Mutating a Minibinder Against a Pentapeptide Repeat Protein

The target was a pentapeptide repeat-containing protein from cyanobacteria (Cyanophyceae), possibly one domain of a longer chain.

Target sequence: MAKFSNEELLAAYAAGERDFRGSDLTGLSLFDTNLSDADFSDSDLENAYLPYCQLNRIQATATNLRHSELGDAQLYQANLAAADLEGANLVRTNLRSANLERANLQGANLQGADLRYANLRQANLQGANLQQANLEQADLTAAQVQRCNFFRATGVDLSAAVCDRTTVYPDGYFYP

Starting sequence of the 64-residue binder: MSDKKKYRKAMLKKALEAKKNGTSFFNPKGGFDDSDLDYIEQAIKKVGEPLDEEEKELLRQILE

The site lay across the target's loops. It ran from an aromatic patch of Phe31, Tyr49 and Tyr52, past the acidic Glu69 and Asp72, to Val91, Arg92, Gln132 and Arg152. The binder faced it with helix 1, helix 2 and the loop between them. All structures and effects on binding described here came from computation, and none was measured. Each variant was made from the current lead, initially the starting design, and compared with it.

Variant 1. F25Y added a hydroxyl to the binder's loop residue Phe25, which packed against the target's Arg92. The variant was predicted to bind more tightly and became the current lead. Tyr25 kept the packing and gained a backbone hydrogen bond to Arg92. Aromatic rings lie well against arginine, and tyrosine may have preserved that fit while settling the loop into a better position.

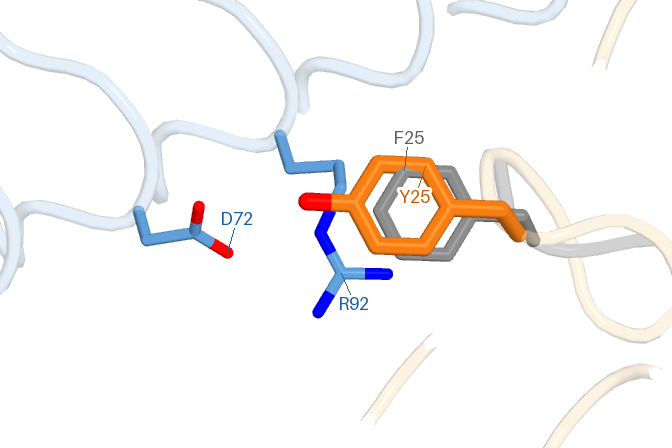
F25Y is shown near Asp72 and Arg92, with the old side chain gray, the new one orange and target residues blue. Only one of the repeated predictions is pictured each time, with dashes for its possible hydrogen bonds; the description keeps to bonds found in a majority of the models.

Variant 2. Y25E put an acid in place of the binder's new Tyr25, which lay against the target's Arg92 and hydrogen-bonded to it. Predicted affinity decreased sharply, and the lead stood. No reliable bound structure emerged. Although glutamate can pair with arginine, this position apparently needed the broad ring that phenylalanine and tyrosine share.

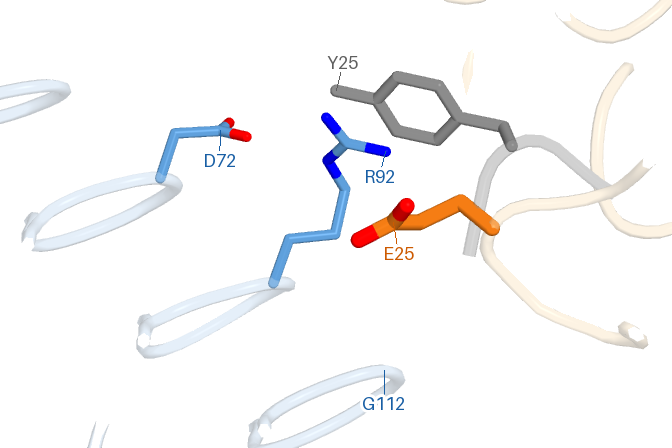
Y25E is overlaid on the earlier design's pose, beside the target's Asp72, Arg92 and Gly112.

Variant 3. D3K + K14R altered helix 1. In the current lead, Asp3 hydrogen-bonded to the target's Ser29 and packed on its Phe31 and Tyr49, while Lys14 lay near the like-charged target Arg92. The pair was computed to be strongly unfavorable and was dropped. The binder could not be placed with confidence. Lysine cannot accept a hydrogen bond as aspartate does, and arginine would have kept a positive charge near Arg92, but neither effect was isolated.

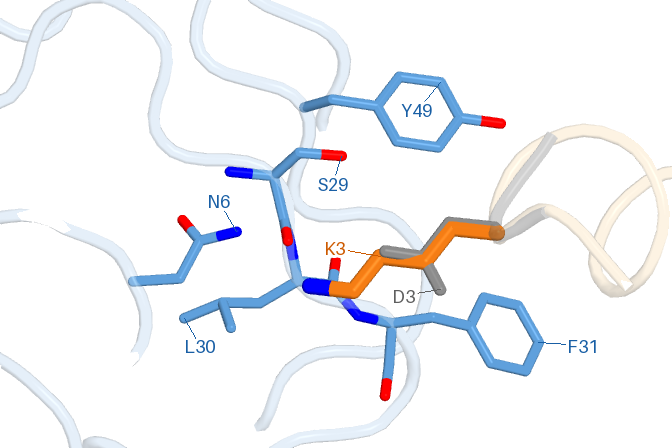
D3K is superimposed on the earlier design's pose, with the target's Ser29, Phe31 and Tyr49.

Variant 4. D3E + A10V lengthened the binder's Asp3, the partner of target Ser29, Phe31 and Tyr49, and enlarged its Ala10, which rested on target Tyr52. This variant was predicted to bind more weakly and was set aside. Its position on the target was uncertain. Glutamate may have overreached Ser29, or the branched valine may have crowded Tyr52.

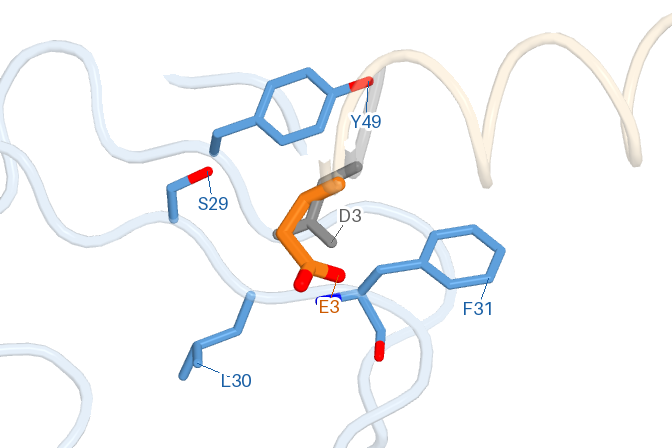
D3E appears with the target's Ser29, Leu30, Phe31 and Tyr49.

Variant 5. D3N + K4E neutralized the binder's Asp3, still bonded to target Ser29, and reversed the charge of its Lys4, which packed on target Tyr49. Predicted affinity increased, and both mutations were carried forward. Asn3 kept the contacts with Ser29, Phe31 and Tyr49 and added a hydrogen bond to the Ser29 backbone, while Glu4 still packed on Tyr49. Asparagine has aspartate's reach but can also donate hydrogen bonds. That offered a plausible explanation, although this variant could not separate the two mutations.

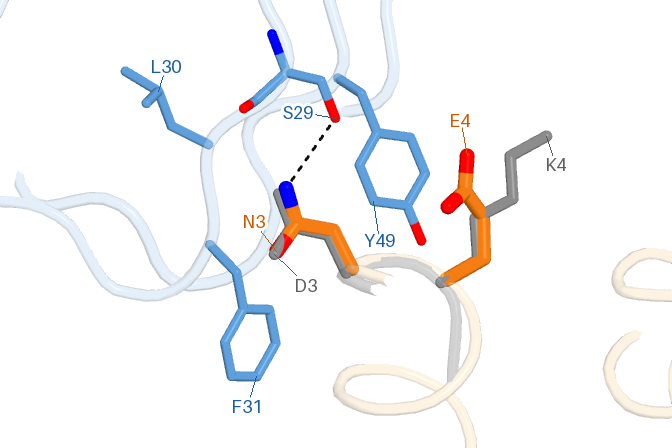
D3N + K4E is drawn against the target's Ser29, Leu30, Phe31 and Tyr49.

Variant 6. K6I placed a branched hydrophobic residue in helix 1, where Lys6 packed on the target's Phe31. It was predicted to bind much more weakly and was not kept. The modelled complex was too uncertain to interpret. Lysine's flexible carbon chain can drape over a ring with its charge in water, which the shorter, stiffer isoleucine may have been unable to imitate.

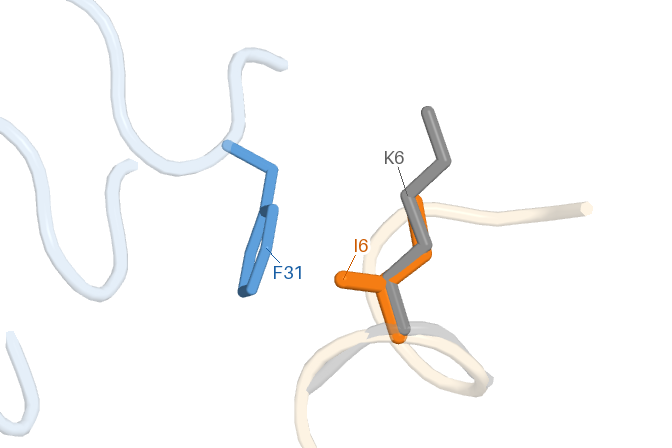
K6I is laid onto the earlier design's pose, next to the target's Phe31.

Variant 7. N27S shortened the binder's loop residue Asn27, which only grazed the target's Gln132. Predicted affinity increased greatly, and this variant became the current lead. Ser27 also made only glancing contact with Gln132, so the contacts did not explain the gain. The smaller residue may have suited the loop's conformation better.

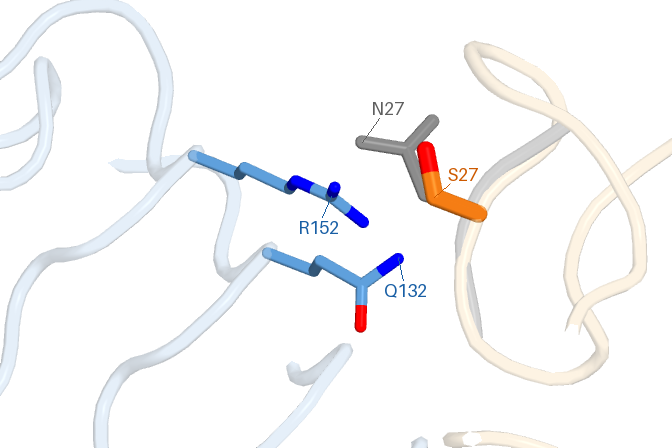
N27S is shown near the target's Gln132 and Arg152.

Variant 8. F26H changed the binder's loop residue Phe26, which lay against the target's Val91, Arg92, Gln111 and Gln132. The mutation was computed to be highly unfavorable and was discarded. No dependable binding mode was found. Histidine is aromatic but smaller and more polar, and it probably covered Val91 and the carbon portions of the neighboring side chains less well.

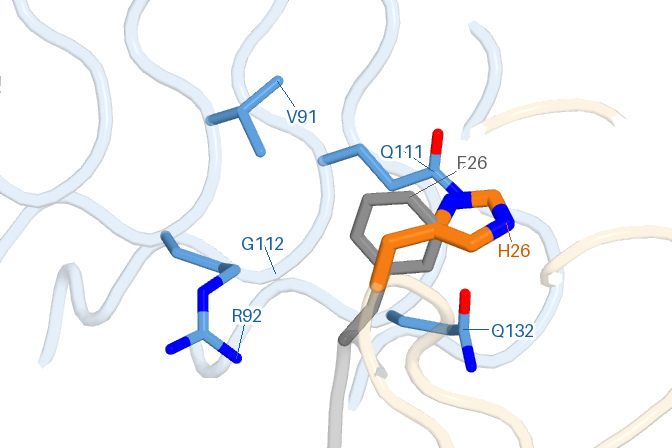
F26H is overlaid on the earlier design's pose, among the target's Val91, Arg92, Gln111 and Gln132.

Variant 9. D33Y + Y39L replaced the binder's Asp33, a loop residue salt-bridged to target Arg152, and its Tyr39, which packed on target Val91 from helix 2. The variant was predicted to bind far more weakly, leaving the lead unchanged. Tyr33 packed on Arg152 without the charge pairing, and Leu39 made no lasting contact. Elsewhere, the binder's Phe26 lost its packing on target Arg92, and its Lys14 lay close to that like charge. Any of these changes could have contributed.

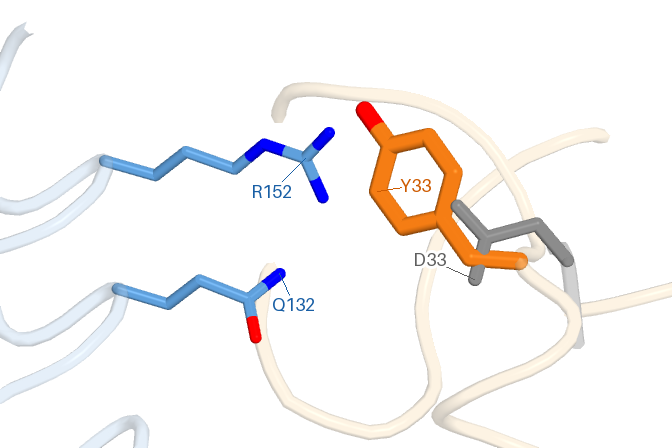
D33Y appears beside the target's Gln132 and Arg152.

Variant 10. Y7E replaced Tyr7 of helix 1, which packed on the target's Phe31, Pro51, Tyr52, Gly71 and Asp72 and hydrogen-bonded to Asp72. Predicted affinity decreased steeply, and the mutation was dropped. The binder had no well-defined placement. The likely cost was the loss of a ring that fitted this hollow together with the hydroxyl that reached Asp72, and an acid might also have repelled that aspartate.

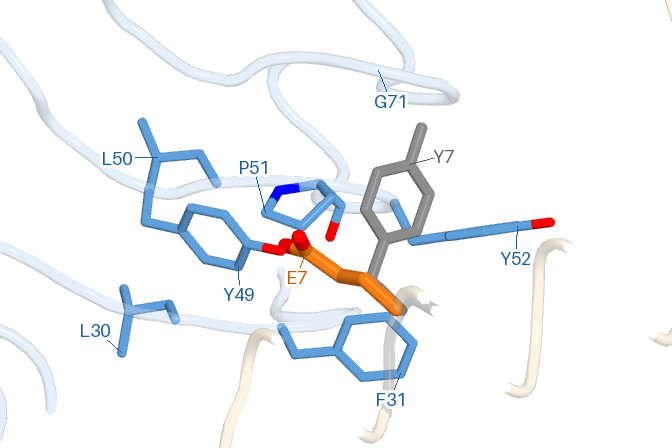
Y7E is superimposed on the earlier design's pose, with the target's Phe31, Pro51, Tyr52 and Gly71.

Variant 11. N3S + K29R shortened the binder's Asn3, which hydrogen-bonded to target Ser29 and packed on Leu30, Phe31 and Tyr49, and replaced its loop residue Lys29, which brushed target Thr154. The combination was computed to be unfavorable and was not retained. Ser3 kept only the Tyr49 contact, while Arg29 skimmed Gln132 and Thr154. Serine was probably too short to reach Ser29, though a cost from arginine could not be excluded.

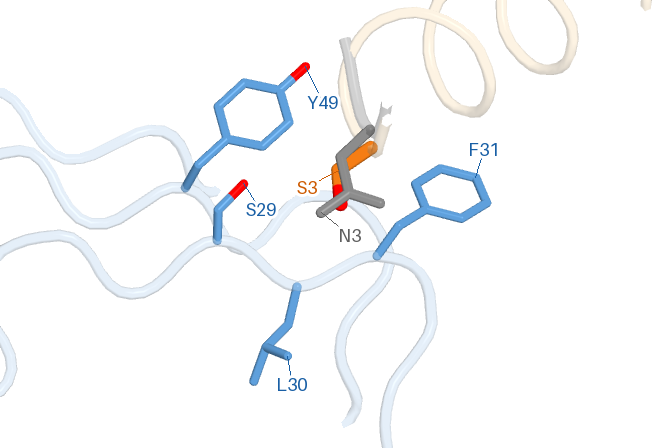
N3S is shown with the target's Ser29, Leu30, Phe31 and Tyr49.

Variant 12. K29A trimmed the binder's Lys29, with its faint contact to target Thr154, to a methyl group. Predicted affinity was essentially unchanged, and the lead stayed. Ala29 made no persistent contact, suggesting that the lysine had contributed little.

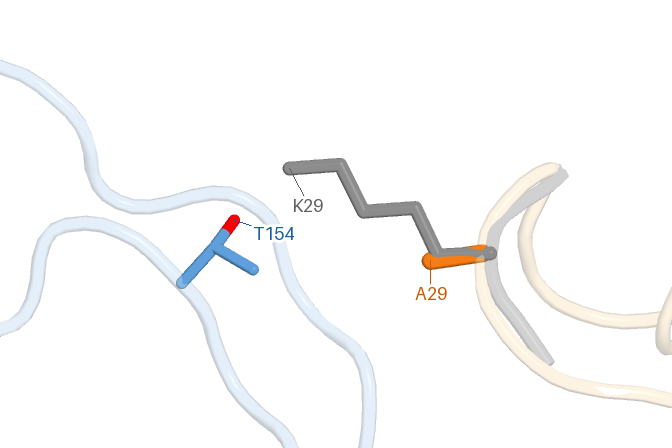
K29A is drawn near the target's Thr154.

Variant 13. K6I was tried again, now in the lead carrying Ser27, where the binder's Lys6 still packed on target Phe31. Predicted affinity decreased markedly, and lysine was kept. This time Ile6 could be seen packing on Phe31, so a lost contact did not account for the result. Lysine's flexibility, charge or greater compatibility with a helix may have mattered.

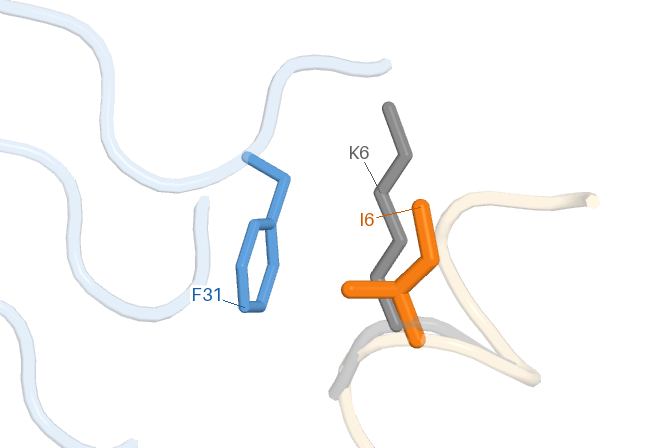
K6I appears against the target's Phe31.

Variant 14. E4Q removed the charge from Glu4 of helix 1, which packed on the target's Tyr49. The variant was predicted to bind about as tightly as the lead and did not replace it. Gln4 packed on Tyr49 too, so the contact seemed to depend on the side chain's carbon stem more than its tip.

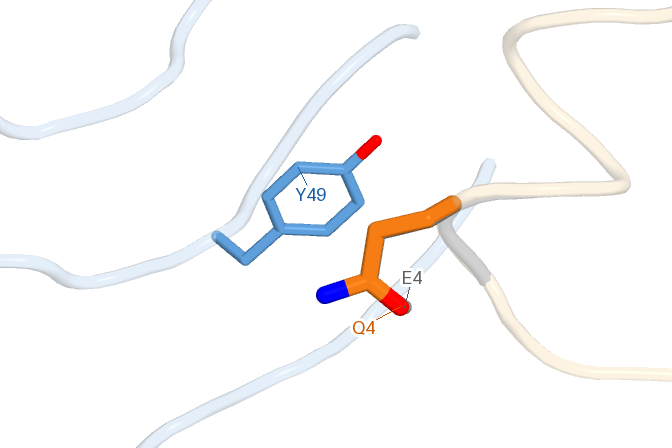
E4Q is shown beside the target's Tyr49.

Variant 15. K29H put a ring in place of the binder's Lys29, at the edge of target Thr154. The mutation was computed to be neutral and was not adopted. His29 lightly touched Gln132 instead. Like the alanine result, this suggested a peripheral position.

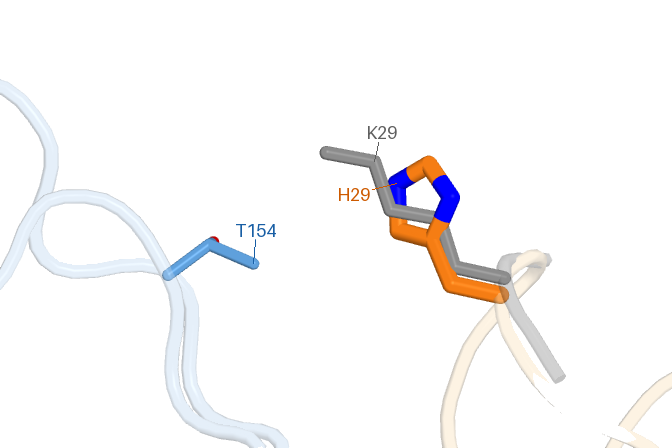
K29H appears near the target's Thr154.

Variant 16. K14L + Y39W changed Lys14 of helix 1, in slight contact with target Tyr52 and Arg92, and Tyr39 of helix 2, which packed on target Val91. The variant was predicted to bind much more weakly and was abandoned. No trustworthy complex was obtained. Tryptophan may have fitted poorly over Val91, or leucine may have disturbed helix 1. Neither position was ever changed alone, so the cause remained open.

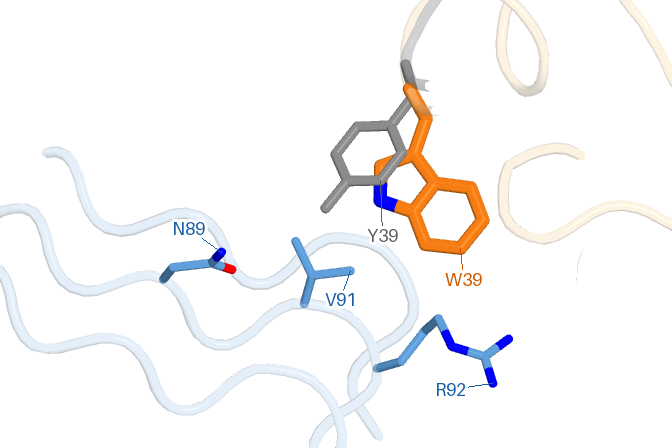
Y39W is laid onto the earlier design's pose, near the target's Asn89, Val91 and Arg92.

Variant 17. Y7K + F26Q replaced the binder's Tyr7, which lay between target Phe31, Tyr52 and Asp72, and its Phe26, which covered target Val91, Arg92, Gln111 and Gln132. Predicted affinity decreased greatly, and the lead remained. The bound arrangement was unresolved. The share of each mutation was unknown, but the result agreed with Y7E and F26H in suggesting that both positions needed their large rings.

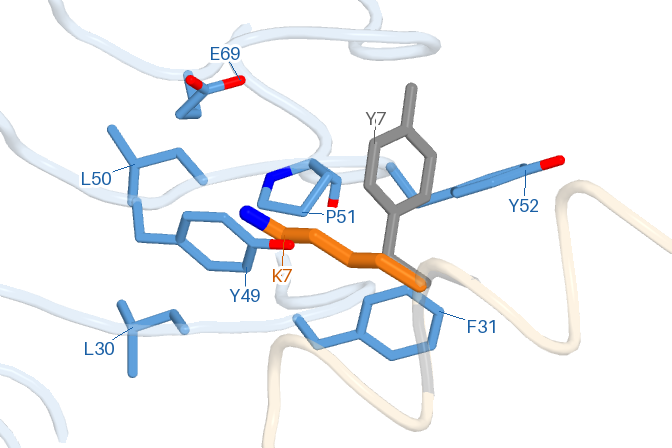
Y7K is overlaid on the earlier design's pose, with the target's Phe31, Pro51, Tyr52 and Glu69.

Variant 18. S24H enlarged the binder's loop residue Ser24, which hydrogen-bonded to the target's Gln132. This was computed to be unfavorable, and serine was retained. His24 bonded to target Arg152 instead, and the binder's Phe26 gained packing on target Gly112. The new contacts apparently did not make up for losing the Gln132 bond or accommodating a larger residue.

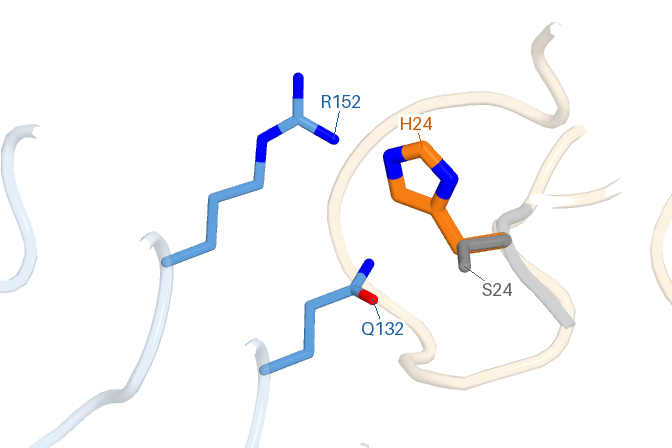
S24H is shown with the target's Gln132 and Arg152.

Variant 19. E4K restored the original lysine in place of the binder's Glu4, which packed on target Tyr49. Predicted affinity hardly changed, and glutamate stayed. Lys4 made the same contact, so acidic, neutral and basic residues all served here. This implied that the gain in variant 5 came mainly from D3N.

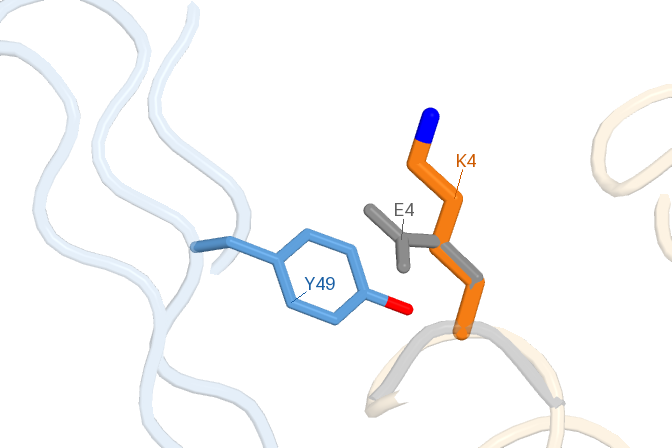
E4K is drawn beside the target's Tyr49.

The best design overall was variant 7, carrying D3N + K4E + F25Y + N27S. It was predicted to bind much more tightly than the starting design, and its interface was modelled with confidence.

Final sequence: MSNEKKYRKAMLKKALEAKKNGTSYFSPKGGFDDSDLDYIEQAIKKVGEPLDEEEKELLRQILE

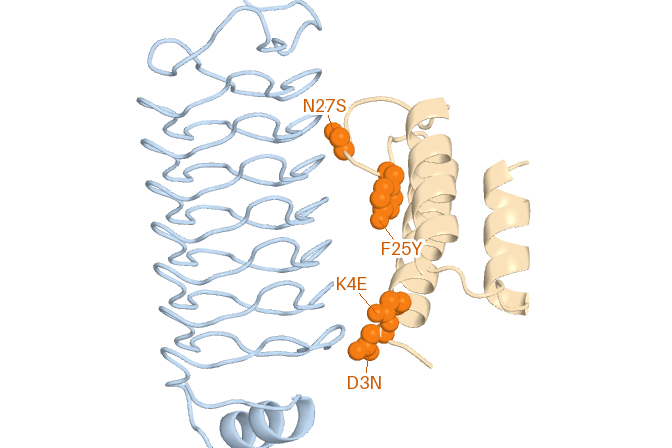
The final complex is shown with the target pale blue, the binder pale orange and the side chains that differ from the start as orange spheres.

The predictions favored an interface built on the binder's aromatic residues: Tyr7 against target Phe31, Pro51 and Tyr52 with its hydroxyl available to Asp72, Tyr25 against Arg92, and Phe26 over Val91 and the nearby glutamines. Around these, they favored asparagine at binder position 3 for hydrogen bonding to target Ser29, lysine at 6 along Phe31, a small serine at 24 for Gln132, and serine at 27, whose benefit went unexplained.

The final model also paired the binder's Ala10 with target Tyr52, Tyr39 with Val91, and Asp33 and Lys46 with the oppositely charged Arg152 and Glu69, though none of these was tested alone. Binder position 4 tolerated long side chains of any charge, and position 29 tolerated alanine or histidine. The predictions argued against trading the central rings for charged or smaller polar residues, placing isoleucine at 6 or histidine at 24, and, less certainly, changing the length of the side chain at 3.